Designing a minibinder against signal peptidase I from Candidatus Peribacteria

A surface of β-strands rich in aliphatic and aromatic side chains, bordered by loops carrying polar groups, poses a problem of fit: a helical binder has to shield nonpolar atoms from water without crowding them or leaving a buried charge unpaired. That was the problem here for a 69-residue minibinder against signal peptidase I from Candidatus Peribacteria, whose sequence below may represent a single domain. All structures and binding outcomes described here were computed, not measured.

Target sequence: MNNIFKGNASDTNDYQGWFLGHFLPKDSPMCSSDLEMKWGTAKAGWEREEWAPAIEQQTISILISGECVTVFPDEEVELNKPGDYVIWQNVSHSFRAISDCTLLTIRWPSID

Starting binder sequence: SEEEEEAERNRRIFRTIRRVLRAMGIPRKIIRTVLQAFKLAVAQEIPWLYEELEEEEEEFEEEEEEEEQ

Co-folded model of the target and the binder:
Amino acid sequence: MNNIFKGNASDTNDYQGWFLGHFLPKDSPMCSSDLEMKWGTAKAGWEREEWAPAIEQQTISILISGECVTVFPDEEVELNKPGDYVIWQNVSHSFRAISDCTLLTIRWPSID
Amino acid sequence: SEEEEEAERNRRIFRTIRRVLRAMGIPRKIIRTVLQAFKLAVAQEIPWLYEELEEEEEEFEEEEEEEEQ
Repeated sequence: MNNIFKGNASDTNDYQGWFLGHFLPKDSPMCSSDLEMKWGTAKAGWEREEWAPAIEQQTISILISGECVTVFPDEEVELNKPGDYVIWQNVSHSFRAISDCTLLTIRWPSID
Repeated sequence: SEEEEEAERNRRIFRTIRRVLRAMGIPRKIIRTVLQAFKLAVAQEIPWLYEELEEEEEEFEEEEEEEEQ
């Protein structure tokens, strides 16, 4: 969800959150119109209140640590080992953390 | 052409993903997994790009081995 987690370098927790995309200063090496990257964390039990809308960007979320579930209209995908990932496009989704977890999310392109 | 432009964009994305994750200190095994997921995603639209990206990935790994002890 880009509106809930949208930010710039000044808004990131620990300087590791929303750290690459078109929204960064143009002279930053992390400024890019090609893709966006976010380092995201969630506490055990956290769950989205509303489903994120379908977007045309293709998205990969990969589990760095912990366990979580990515929820789609027709299936749920559990990520429970480092390196587990899910890819999606043009579909709404939700999310819940089973444990404290950390995910890297990449999506492209980085569109205005 | 639109396909060639998209392929070049995807090559840039591929390189950016690797460069950034390496700089962040992400374990190589996880970086490999992210790049594999990316290759599969782009191959749905541009199948021939899969092999090009695999070759480039192999070059990255050779460079890493040379830089490490």

Each round mutated the parent sequence, meaning the best binder up to that point, and was compared with it. Residues belong to the binder unless identified as the target's.

Round 1 introduced I26→L, in the loop between helices 1 and 2, and A37→L, in helix 2. The starting design had no reliable pose, so neither old residue had assignable contacts. The pair gave a predicted gain and became the parent sequence. L26 lay against the target's W39, and L37 against its I60 and Y85. Leucine reaches farther than alanine and plausibly anchored helix 2 on the strands, although either mutation could have been responsible.

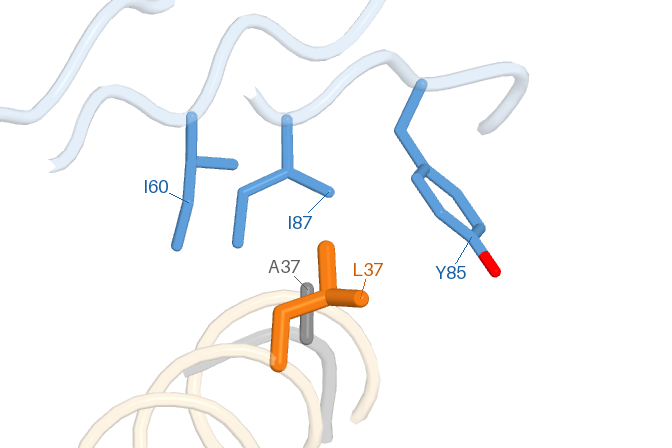
A37→L beside the target's I60, Y85 and I87, with the old side chain gray, the new one orange and target residues blue. In every panel, a dashed line is a polar contact in that particular model; the text goes by what most predictions agree on, which may be fewer bonds.

Round 2 tried R12→T in helix 1, where the arginine formed a salt bridge with the target's D34. The variant underperformed severely in silico and was dropped. It could no longer be placed reliably on the target, suggesting that this charge pair, which a short neutral threonine cannot supply, helped position the helix.

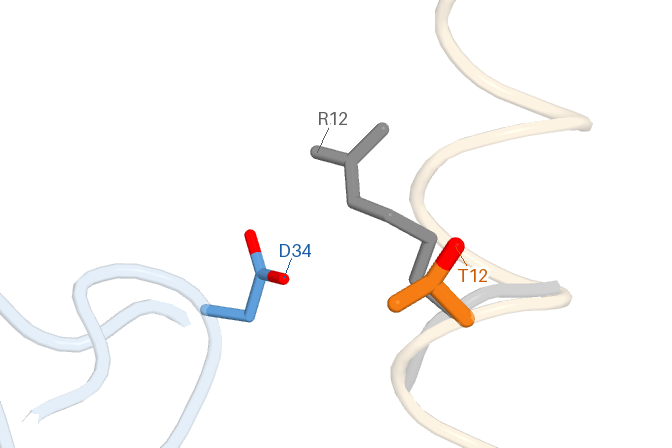
R12→T near the target's D34, with the variant overlaid on the earlier design's pose.

Round 3 made V34→A in helix 2, where the valine rested on the target's I62. The result was a large predicted gain, and the mutation was kept. Alanine only grazed the target's I62 and I106. Less contact was evidently preferable here, perhaps because the branched valine had crowded the strands; alanine also favors helix formation.

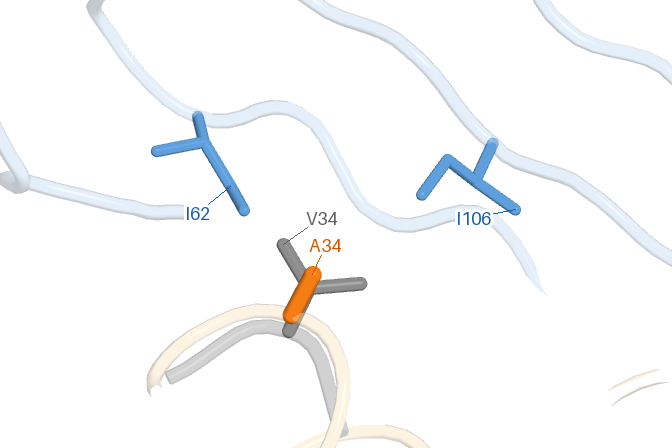
V34→A with the target's I62 and I106.

Round 4 combined K29→E and A41→V in helix 2. The lysine had brushed the target's P82, and the alanine sat against its Q58 and W108. This variant outperformed the parent sequence in silico and replaced it. E29 had no lasting contact, while V41 kept both partners and added the target's I87. L37 also reached that isoleucine and V42 met the target's W108, although I30 left the target's I62. Fuller nonpolar packing was a likely benefit, but the mutations were not tested separately.

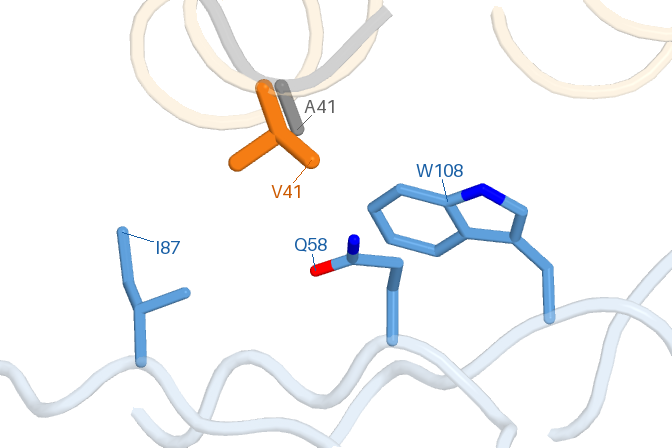
A41→V among the target's Q58, I87 and W108.

Round 5 paired L21→E in helix 1 with V42→F in helix 2, at residues that touched the target's L104 and W108, respectively. The variant was expected to be a much weaker binder and was set aside. No dependable pose remained. A carboxylate facing leucine, an oversized ring beside tryptophan, or both could have disrupted the fit.

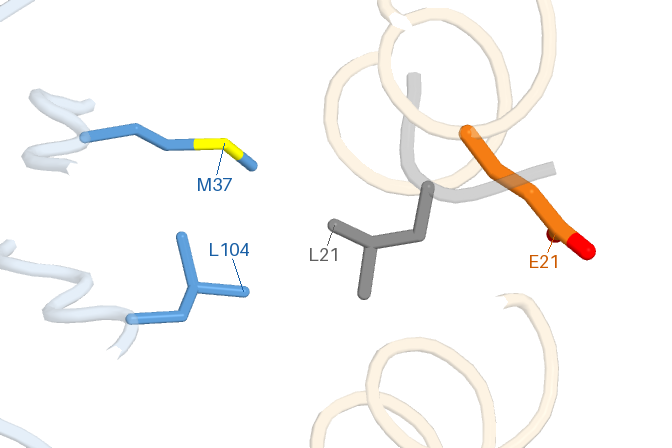
L21→E near the target's M37 and L104.

Round 6 tested R12→Y and T16→D in helix 1, replacing the salt bridge partner of the target's D34 and a threonine lying on its L35. A large predicted loss ruled the pair out. The binding pose became uncertain, possibly because the mutations both removed a positive charge and added a negative one near the target's aspartate.

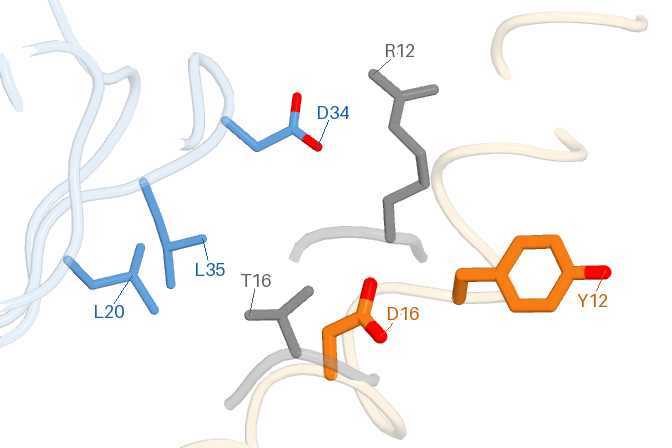
T16→D and R12→Y near the target's L20, D34 and L35, with the variant overlaid on the earlier design's pose.

Round 7 brought together R12→K and V41→F. The arginine paired with the target's D34, and the valine nestled among its Q58, I87 and W108. In silico, the variant badly underperformed the parent sequence, which stayed. K12 hardly reached the aspartate, and F41 retained only the tryptophan. L37 lost the target's I62 and V42 its W108, while I30 regained its I62. The ring may have displaced helix 2, but the missing salt bridge confounded that reading.

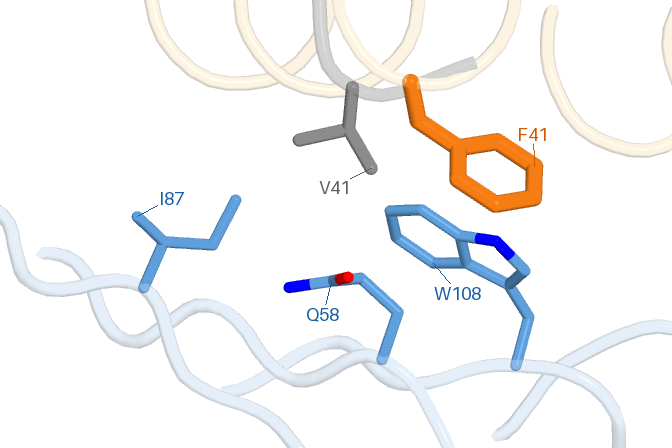
V41→F with the target's Q58, I87 and W108.

Round 8 made R9→H and R12→K in helix 1, where R9 skimmed the target's D34 and R12 formed the salt bridge. Predicted binding fell sharply, and neither mutation was kept. H9 remained a marginal contact, but K12 did form a salt bridge. L21 gained the target's M37, and V42 lost its W108. These contacts did not readily explain so large a loss; one possibility is that this region benefits from arginine's broad hydrogen-bonding group as well as its charge.

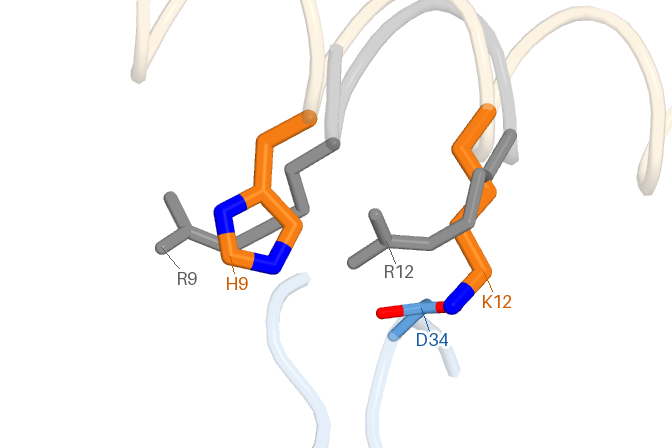
R12→K and R9→H beside the target's D34.

Round 9 applied T33→S and V41→E to helix 2. The threonine lightly touched the target's I62 and G83, and the valine contacted its Q58, I87 and W108. The variant was expected to be a weaker binder and was discarded. S33 made no persistent contact, and although E41 kept all the valine's neighbors, I30 lost the target's I64 and V42 its W108. Holding a charge in mostly nonpolar surroundings probably carried a cost.

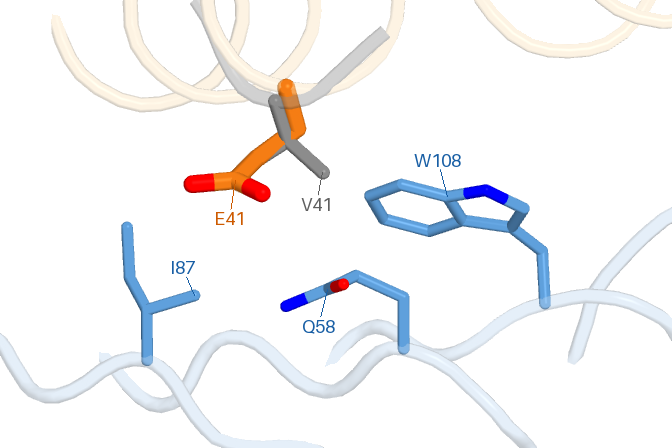
V41→E among the target's Q58, I87 and W108.

Round 10 introduced E6→L and N10→Y in helix 1. The glutamate had no stable target contact, and the asparagine just reached the target's W108. A predicted gain made this the new parent sequence. L6 still had no partner and Y10 only brushed the tryptophan, but R9 now formed a salt bridge with the target's D34 and a hydrogen bond to the backbone of its S33. The effect may have been indirect: removing E6, about a helical turn away, could have freed R9 from an internal charge pair.

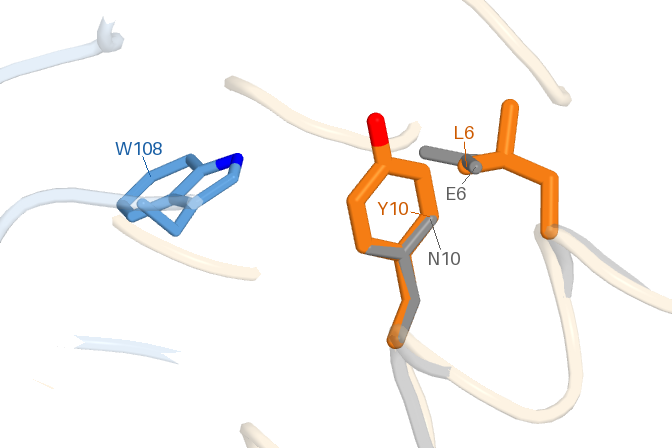
N10→Y and E6→L, shown with the target's W108.

Round 11 coupled R12→Y with L21→W, changing the residues that bridged to the target's D34 and leaned on its L104. The pair underperformed by a wide margin in silico and was dropped. Y12 touched the aspartate with no salt bridge, while W21 spread across the target's M37, I62, L104 and I106. L26 moved from the target's W39 to its L104, and V20 lost its hold on the target's F19 and M30. The bulky indole seemed to gain contacts at its neighbors' expense, though losing arginine alone might have explained the outcome.

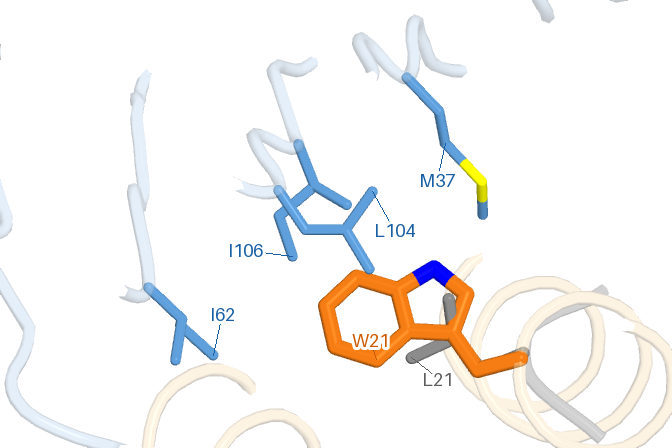
L21→W against the target's M37, I62, L104 and I106.

Round 12 tested R12→M alone, again at the salt bridge to the target's D34. It brought a predicted loss, so arginine stayed. Methionine made only glancing contact with the aspartate, suggesting that a long side chain without the charge was insufficient.

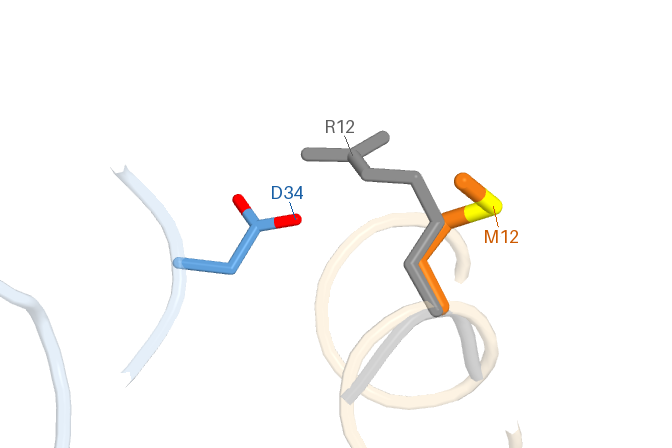
R12→M beside the target's D34.

Round 13 joined R19→I in helix 1 to L37→E in helix 2. The arginine grazed the target's P29, and the leucine covered its I60, I62, Y85 and I87. The variant was expected to bind far more weakly and was not retained. I19 had no steady partner. E37 hydrogen-bonded to the target's Y85 and kept its I87 but lost the other two isoleucines, while T33 gained contact with the tyrosine. One hydrogen bond probably could not repay the cost of putting a carboxylate on this hydrophobic patch.

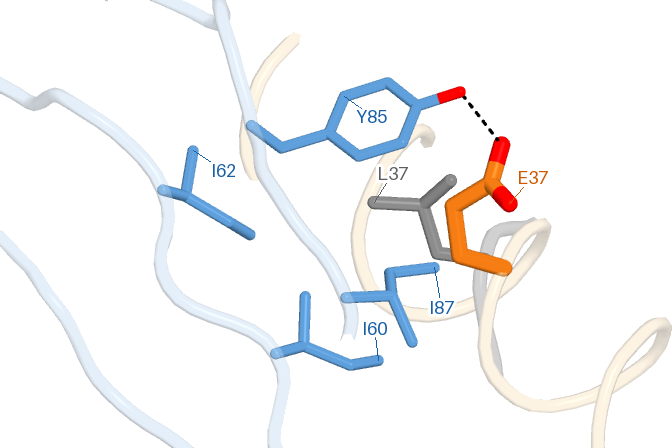
L37→E with the target's I60, I62, Y85 and I87.

Round 14 made T33→I, where the threonine lay at the edge of contact with the target's I62 and G83. Predicted binding was essentially unchanged, and the parent sequence stayed. Isoleucine touched the same residues just as lightly, so its added hydrophobicity apparently went unused.

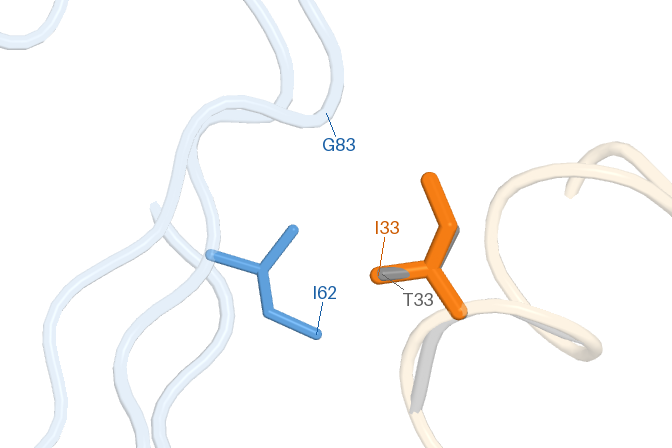
T33→I near the target's I62 and G83.

Round 15 tried L26→E in the loop and I30→N in helix 2, which had rested on the target's W39 and I64, respectively. The variant underperformed in silico and was set aside. E26 stayed against the tryptophan, but N30 scarcely met the isoleucine. L21 took over contact with the target's M37 from I17, T33 settled on the target's I62, and R9 lost its backbone hydrogen bond. Polar side chains were likely poorer partners for these nonpolar surfaces, though their separate effects were unresolved.

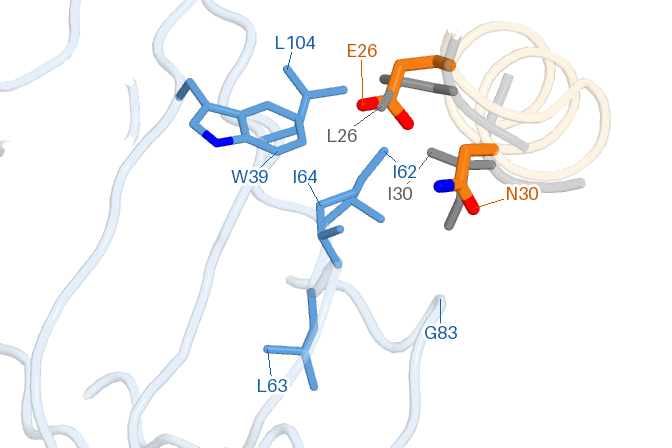
I30→N and L26→E with the target's W39, I62, I64 and L104 among the surrounding residues.

Round 16 made I17→L and M24→F in helix 1. The isoleucine contacted the target's M37 and I106, and the methionine its F19 and W39. The predicted loss was large, and both were rejected. L17 added the target's L35, while F24 traded the target's W39 for its A9. T16 gained a hydrogen bond to the target's D34, but R9 lost its salt bridge and hydrogen bond, and V20 left the target's F19. Changes along so much of the helix suggested that the new shapes had shifted its seating.

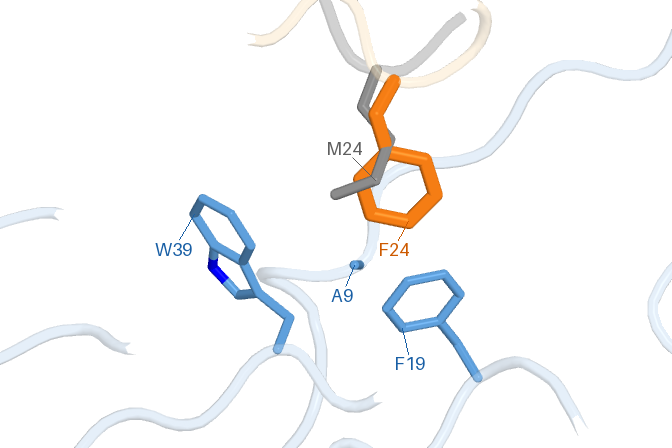
M24→F near the target's A9, F19 and W39.

Round 17 paired I13→V with L21→K in helix 1. The isoleucine touched the target's D34, L35 and W108, and the leucine its L104. The variant was expected to be a weaker binder, so the parent sequence remained. V13 no longer reached the tryptophan, and K21 had no sustained contact. M24 picked up the target's G7 and N8, but R9 lost its polar bonds and I17 left the target's M37. Both mutations gave up nonpolar packing, which may have loosened the helix.

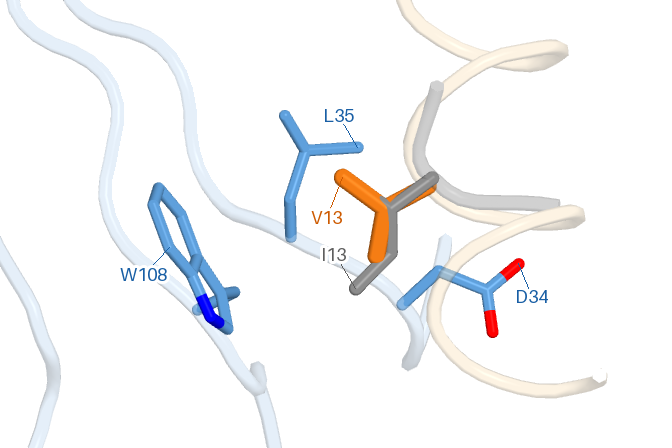
I13→V with the target's D34, L35 and W108.

Round 18 combined R9→M and L37→Y. The arginine bonded to the target's D34 and S33 backbone, and the leucine sat on its I60, I62, Y85 and I87. The pair fell far short of the parent sequence in silico and was dropped. M9 merely skimmed the aspartate. Y37 hydrogen-bonded to the target's Q58 and touched its I60, I87 and W108, leaving its I62 and Y85, while V42 lost the tryptophan. The missing charge and the ring's different reach could both have contributed.

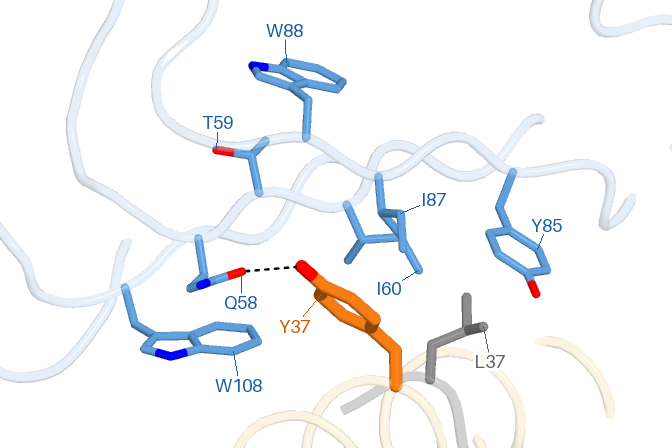
L37→Y with the target's Q58, I60, Y85, I87 and W108 among the surrounding residues.

The best design was the one from round 10, carrying E6→L, N10→Y, I26→L, K29→E, V34→A, A37→L and A41→V. It had a confidently modelled interface and was expected to be a much stronger binder than the starting design.

Final binder sequence: SEEEELAERYRRIFRTIRRVLRAMGLPREIIRTALQLFKLVVAQEIPWLYEELEEEEEEFEEEEEEEEQ

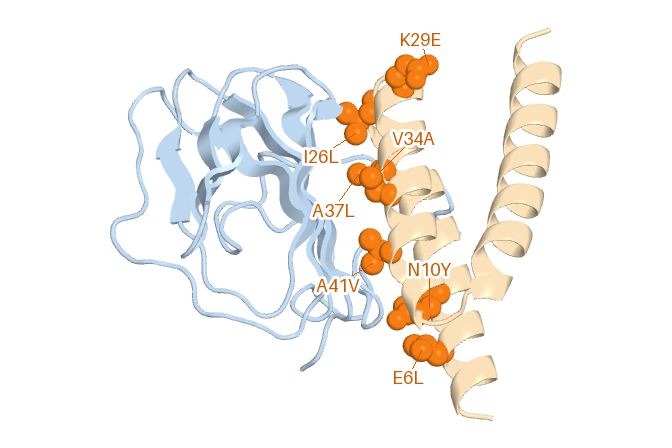
The final complex, with the target pale blue, the binder pale orange and side chains that differ from the start as orange spheres.

Overall, the predictions favored a closely fitted hydrophobic face with arginines at its edge. The firmest evidence, from single mutations, was for R12 opposite the target's D34 and for a small alanine at binder position 34 over the target's I62. R9 reinforced the polar anchor by bonding to the same aspartate and the target's S33 backbone.

The remaining preferences were inferred from paired mutations and modelled contacts. Helix 2 favored medium-sized aliphatic residues: L37 on the target's I60, I62, Y85 and I87, V41 among its Q58, I87 and W108, and I30 on its I64, with F38 and V42 also covering its W108. Along helix 1 and the loop, I13, T16, I17, V20, L21, M24 and L26 supplied mostly nonpolar cover for the target's F19, L20, M30, L35, M37, W39, L104 and I106. Binder position 33 tolerated either threonine or isoleucine. The predictions argued against replacing R12, even with lysine, against charged or polar side chains at binder positions 21, 26, 30, 37 and 41, and against aromatic rings at 21, 24, 37, 41 and 42, even when a substitution added contacts or a hydrogen bond.